An exposed isoleucine, on a helix otherwise rich in polar and charged side chains, lay at the centre of the binding site. The target was the nascent polypeptide-associated complex subunit alpha-like UBA domain-containing protein from Trichonephila, or possibly one domain of it.

Target sequence: MANLGKVRKEDLRLLAEELNLNVGVNMQIADLSKLITTHPDYDEDLSKNQLTIIAEDRKLREQQEMVRKQQEFEKEN

Starting minibinder, 80 residues: MKKKKKKKEEEEEKEERRRRFGRSLESLLNSLKKKPSGGSPSAEKLLLKIKEKAVDEFDDGDFPAAIVFFMKEAKRILSQ

All structures were modelled, and every statement about binding rests on a computed assessment of the interface rather than a measurement.

That isoleucine, target Ile53, initially met binder Phe21, Ser24 and Leu28 from helix 1 and Phe63 and Ile67 from helix 3. Each variant was made from the best design so far, called the template. All mutations were in the binder.

## Variant 1: positions 16 and 68

Mutating Glu16 to Val and Val68 to Glu had a negative predicted effect. In the template, Glu16 in helix 1 lay against target Leu60, and Val68 in helix 3 against target Glu18. The variant could not be placed reliably. Repulsion between the new carboxylate and Glu18 was a plausible cause, although neither mutation was tested alone.

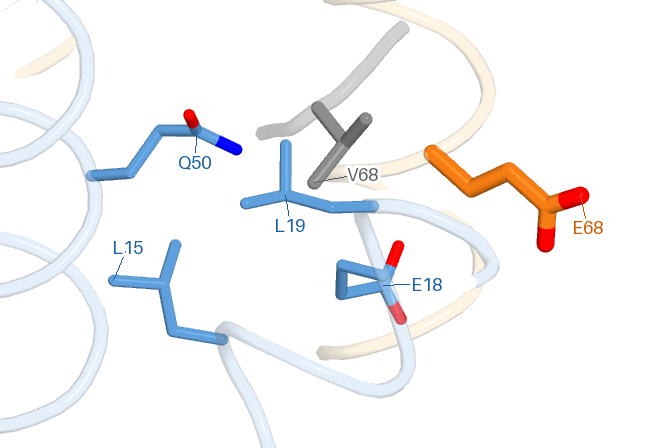
Val68 to Glu, with the old side chain gray, the new one orange, and target Leu15, Glu18, Leu19 and Gln50 blue. Throughout, dashed lines are the polar contacts of just the one model drawn; a bond that most other predictions lack is treated as absent in the text.

## Variant 2: positions 5, 17 and 67

Lys5 to Tyr, Arg17 to Gln and Ile67 to His were together predicted to be damaging. Loop residue Lys5 had no steady partner, but Arg17 in helix 1 formed a salt bridge with target Asp57, and Ile67 covered target Gln50 and Ile53. Losing either the charge or the aliphatic surface may explain why no dependable complex emerged.

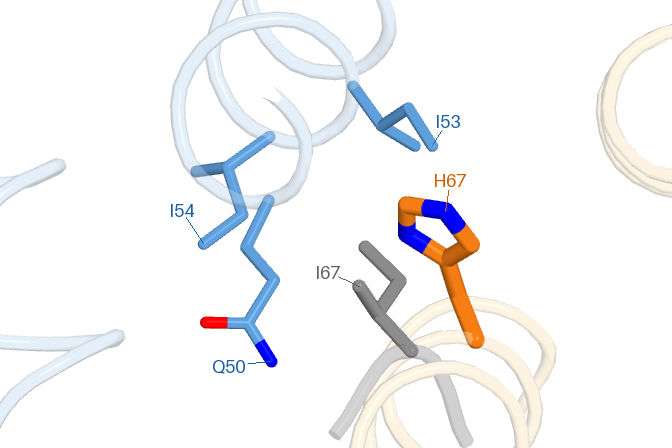
Ile67 to His, overlaid on the template's pose, beside target Gln50, Ile53 and Ile54.

## Variant 3: positions 11 and 64

The predicted effect of Glu11 to Pro with Pro64 to Ala was positive, and this variant became the template. In helix 3, Ala64 kept the proline's contact with target Glu18 and also reached Leu14, suggesting a better fit against that hydrophobic side chain. Position 11 in helix 1 made no steady contact before or after, and binder Arg17 lost touch with target Gln64. The contributions of the two mutations were not separated.

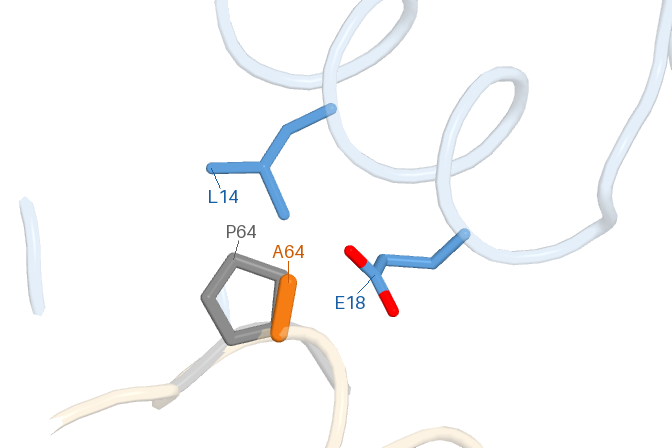
Pro64 to Ala beside target Leu14 and Glu18.

## Variant 4: positions 17 and 67

Arg17 to Lys, combined with Ile67 to His, was predicted to be severely damaging. Arg17 had bridged to target Asp57 while lying along Leu60 and Arg61, and Ile67 had contacted target Gln50, Ile53 and Ile54. The variant's position was uncertain. Lysine kept the charge but lacked arginine's broad guanidinium group, while histidine probably suited the target isoleucines poorly.

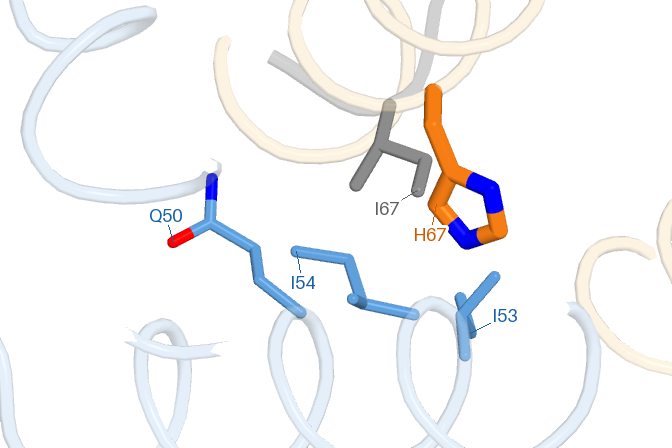
Ile67 to His, superimposed on the template's pose, with target Gln50, Ile53 and Ile54.

## Variant 5: positions 17, 28 and 63

Arg17 to Asp, Leu28 to Trp and Phe63 to Tyr gave a strongly negative predicted effect. No reliable arrangement was found. Aspartate would face target Asp57 with a like charge in place of a salt bridge. Tryptophan may also have crowded target Asn49, where Leu28 had rested, and tyrosine added a hydroxyl to a ring that had met target Ile53, Ile54 and Asp57.

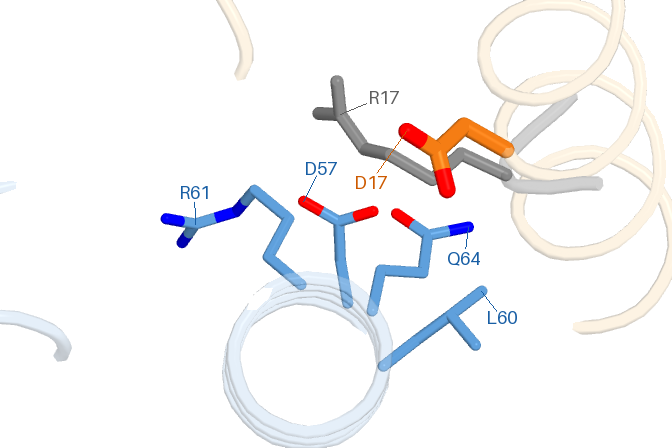
Arg17 to Asp, overlaid on the template's pose, near target Asp57, Leu60, Arg61 and Gln64.

## Variant 6: positions 8 and 13

Changing Lys8 to Arg and Glu13 to Tyr was predicted to be highly damaging. Loop residue Lys8 had only grazed target Arg68, whereas Glu13 in helix 1 had formed a salt bridge with it and a backbone hydrogen bond to target Gln64. The complex could not be modelled with confidence, and loss of the charge pair seemed the likelier cause.

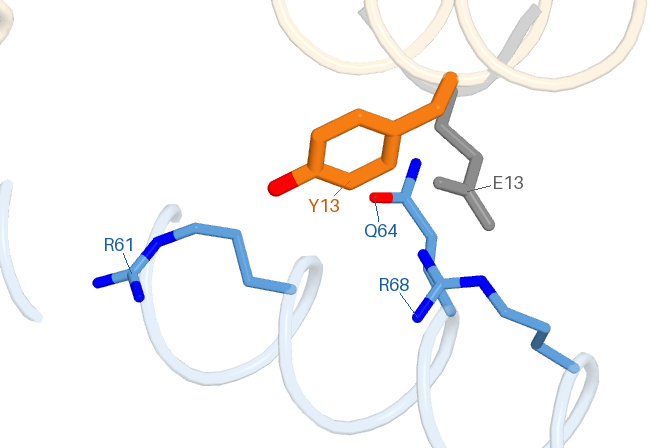
Glu13 to Tyr, placed on the template's pose, with target Arg61, Gln64 and Arg68.

## Variant 7: positions 17 and 63

For Arg17 to Tyr with Phe63 to Met, the predicted effect was strongly negative. Tyrosine could not replace the salt bridge to target Asp57, and flexible methionine lacked the flat ring that had covered target Ile53, Ile54 and Asp57. Either loss might have left the variant without a well-defined placement.

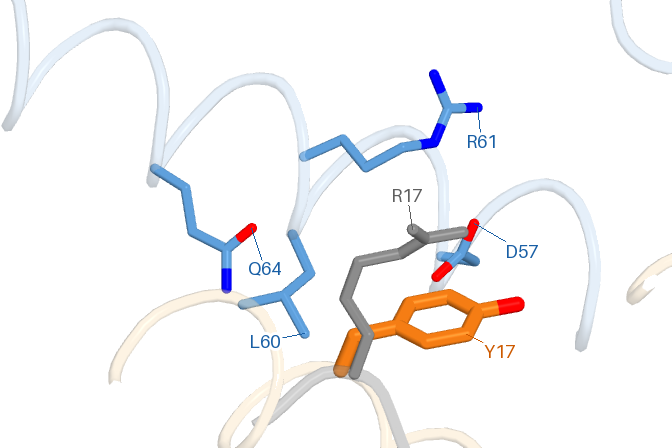
Arg17 to Tyr, overlaid on the template's pose, with target Asp57, Leu60, Arg61 and Gln64.

## Variant 8: positions 20 and 71

Arg20 to Phe and Met71 to Val were predicted to be highly advantageous together, and both entered the template. In helix 1, Arg20 had leaned on target Leu60, whereas Phe20 lay across Ile53, Glu56 and Asp57, plausibly burying more of the central isoleucine. Val71 in helix 3 retained methionine's contacts with target Leu46 and Gln50.

The surrounding interface also shifted. Binder Leu28 reached target Ile53, binder Leu32 reached target Leu46, and binder Ser31 gained a hydrogen bond to target Asn49. In exchange, binder Phe21, Ser24 and Phe63 lost their respective contacts with target Ile53, Glu56 and Ile54. Either mutation could have promoted this adjustment.

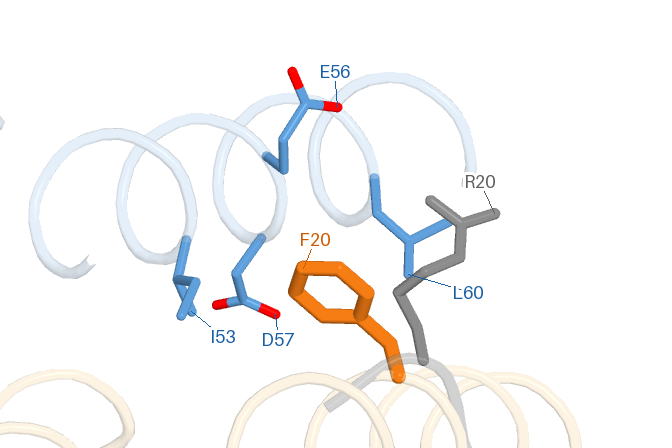
Arg20 to Phe among target Ile53, Glu56, Asp57 and Leu60.

## Variant 9: positions 2, 10 and 61

The combination of Lys2 to Asn, Glu10 to Thr and Gly61 to Lys had a strongly negative predicted effect. None of these loop residues had steadily touched the target, so contacts did not explain the absence of a credible complex. Gly61, in the turn before helix 3, may have allowed a backbone shape unfavorable for lysine.

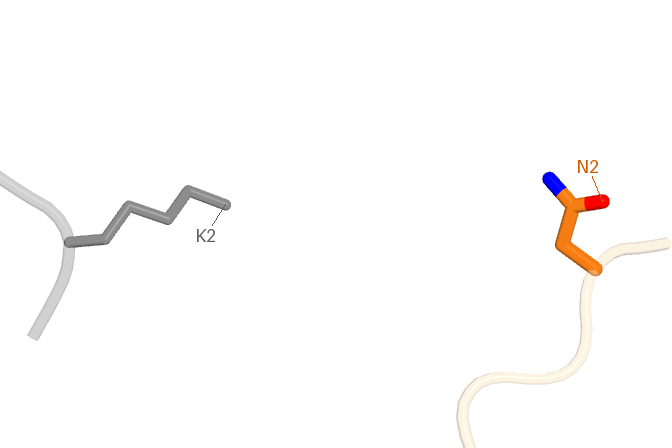
Lys2 to Asn, overlaid on the template's pose, with no target residue near enough to draw.

## Variant 10: positions 7, 10 and 16

Lys7 to Glu, Glu10 to Thr and Glu16 to Gln were predicted to be tolerated, with little net change, and were not carried forward. Gln16 preserved the contact with target Leu60 and the hydrogen bond to Gln64, suggesting that neither required a charge. Loop position 7 still brushed target Arg68, against which binder Lys8 now settled. Thr10 had no steady partner, and its tolerance here made it a weaker suspect in variant 9.

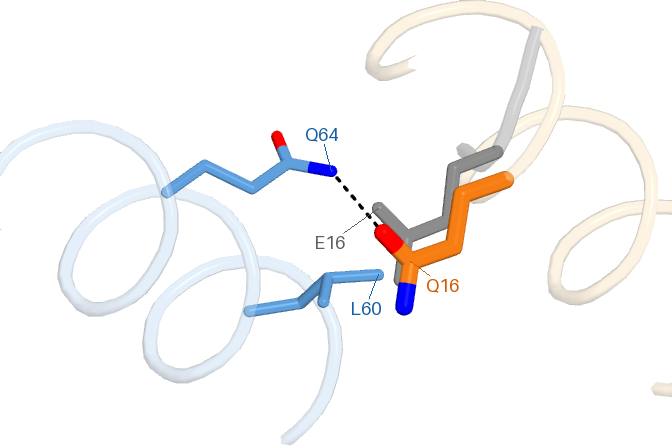
Glu16 to Gln beside target Leu60 and Gln64.

## Variant 11: positions 9, 20 and 32

Together, Glu9 to Leu, Phe20 to His and Leu32 to Lys were predicted to be very damaging. His20 touched target Glu56 and Leu60 but gave up Ile53 and Asp57. Lys32 in helix 1 traded contact with target Leu46 for a salt bridge to Asp45, and loop position 9 lost its faint contacts with target Gln64 and Arg68.

Binder Leu28 also left target Ile53, and binder Ser31 lost its hydrogen bond, although Phe21 and Ser24 regained their earlier contacts. Much of the shift in variant 8 was thus reversed, suggesting that the added polar interactions did not compensate for lost hydrophobic packing.

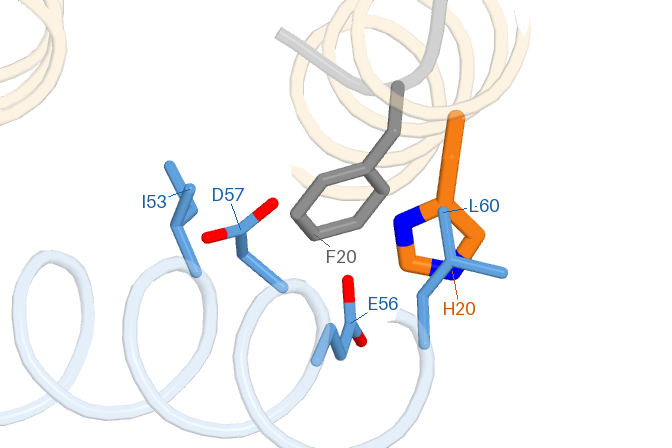
Phe20 to His with target Ile53, Glu56, Asp57 and Leu60.

## Variant 12: positions 9 and 28

With Glu9 to Leu and Leu28 to Gln, the predicted effect was strongly negative. Leu28 had rested on target Asn49 and Ile53, while Glu9 had only skimmed target Gln64 and Arg68. The variant had no trustworthy placement. A polar amide probably covered Ile53 poorly, though Leu9, shared with variant 11, could also have contributed.

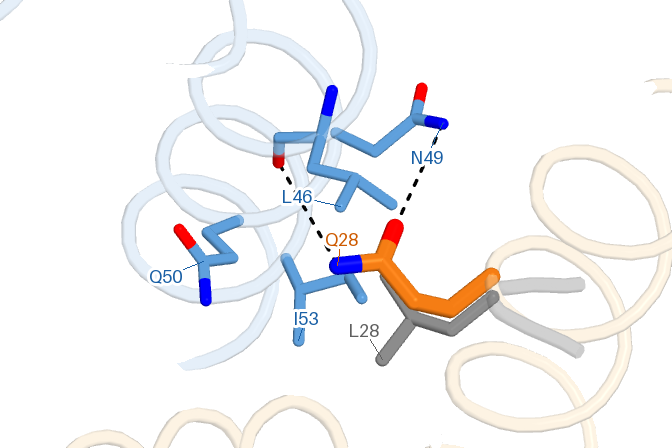
Leu28 to Gln, set on the template's pose, near target Leu46, Asn49, Gln50 and Ile53.

## Variant 13: positions 16 and 17

Glu16 to Asn plus Arg17 to Leu was predicted to be severely damaging. The binding geometry was left unresolved. Leucine might have replaced arginine's packing against target Leu60, but not its salt bridge to Asp57. Asparagine, shorter than glutamate or the tolerated glutamine, may also have fallen short of target Gln64.

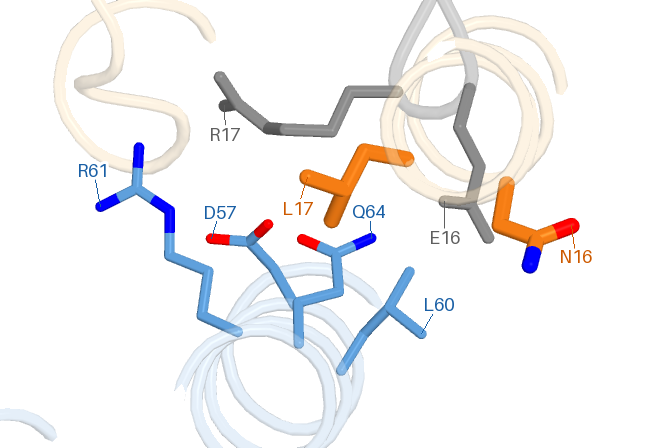
Arg17 to Leu and Glu16 to Asn with target Asp57, Leu60, Arg61 and Gln64.

## Variant 14: positions 13 and 27

Mutating Glu13 to Arg and Ser27 to Ala produced a large negative predicted effect. Arg13 kept the packing and backbone hydrogen bond with target Gln64, but the salt bridge to Arg68 became a close approach of positive charges. Position 27 in helix 1 lost only a marginal contact with target Asn49, making charge reversal the more probable explanation.

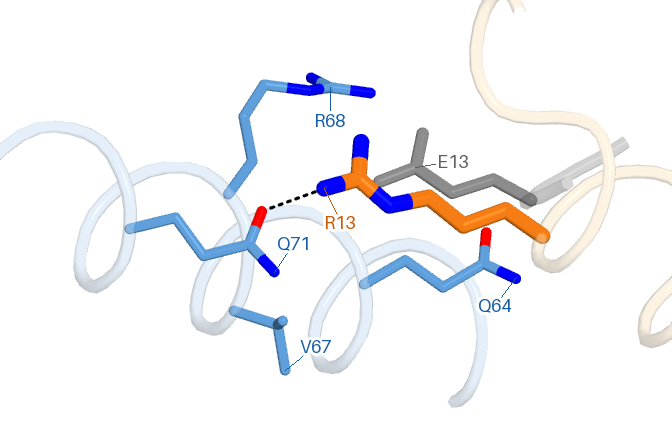
Glu13 to Arg beside target Gln64, Val67, Arg68 and Gln71.

## Variant 15: positions 1, 67 and 75

Met1 to Asn, Ile67 to Leu and Lys75 to Arg were jointly predicted to be advantageous and formed the next template. Leu67 retained target Gln50 and Ile53 and added Ile54. Further along helix 3, Arg75 stayed against target Leu46 and gained a hydrogen bond to the backbone of Asp41. Either gain could have helped, while position 1 remained without a steady contact.

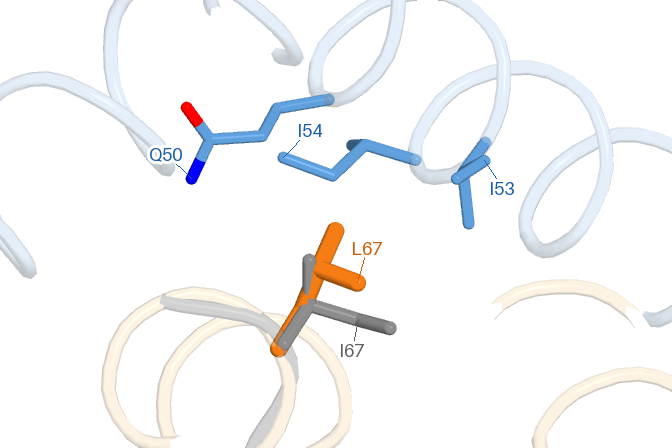
Ile67 to Leu with target Gln50, Ile53 and Ile54.

## Variant 16: positions 2 and 60

The predicted effect of Lys2 to Asn with Asp60 to Glu was roughly neutral, and the template was kept. Neither loop position 2 nor position 60 in helix 2 steadily engaged the target before or after. With Asn2 and Thr10 each tolerated in other combinations, Gly61 to Lys became the likeliest cause of the result in variant 9.

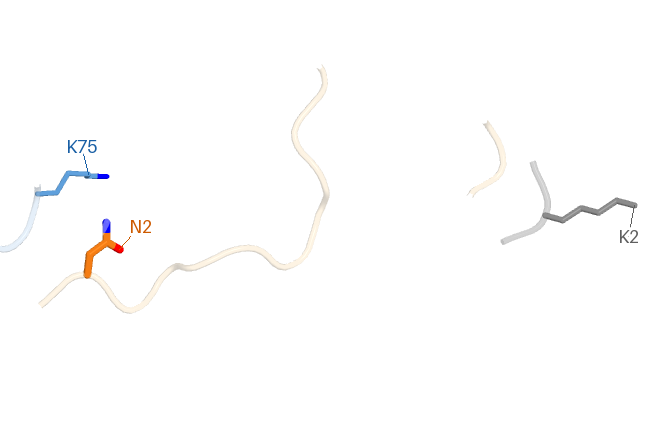
Lys2 to Asn, with the template overlaid on the variant's pose and target Lys75 drawn.

## The final design and the target's preferences

Variant 15 was the best design overall, with a confidently modelled interface and predicted binding far better than at the start. It carried Met1 to Asn, Glu11 to Pro, Arg20 to Phe, Pro64 to Ala, Ile67 to Leu, Met71 to Val and Lys75 to Arg.

Final sequence: NKKKKKKKEEPEEKEERRRFFGRSLESLLNSLKKKPSGGSPSAEKLLLKIKEKAVDEFDDGDFAAALVFFVKEARRILSQ

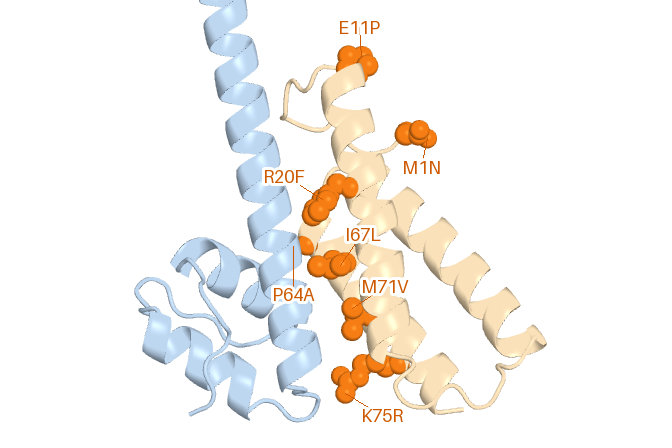
The final complex, with the target pale blue, the binder pale orange and side chains that differ from the start as orange spheres.

Because mutations always came in groups, preferences at single positions remained inferences. The predictions favored hydrophobic cover for target Ile53, supplied by binder Phe20, Leu28, Phe63 and Leu67. Compact nonpolar residues flanked this core, with Ala64 against target Leu14 and Ile54, and Val71 against target Leu46 and Gln50.

Around the core, they favored complementary charges, with binder Arg17 facing target Asp57 and binder Glu13 facing target Arg68. Every variant that replaced either was predicted to bind worse. Hydrogen bonds completed the rim, from glutamate or glutamine at position 16 to target Gln64, from Ser31 to target Asn49, and from Arg75 to the target backbone at Asp41.

The predictions disfavored variants with polar replacements at binder positions 20, 28 or 67, an acid at 68 beside target Glu18, a positive charge at 13, or lysine in place of the turn glycine at 61.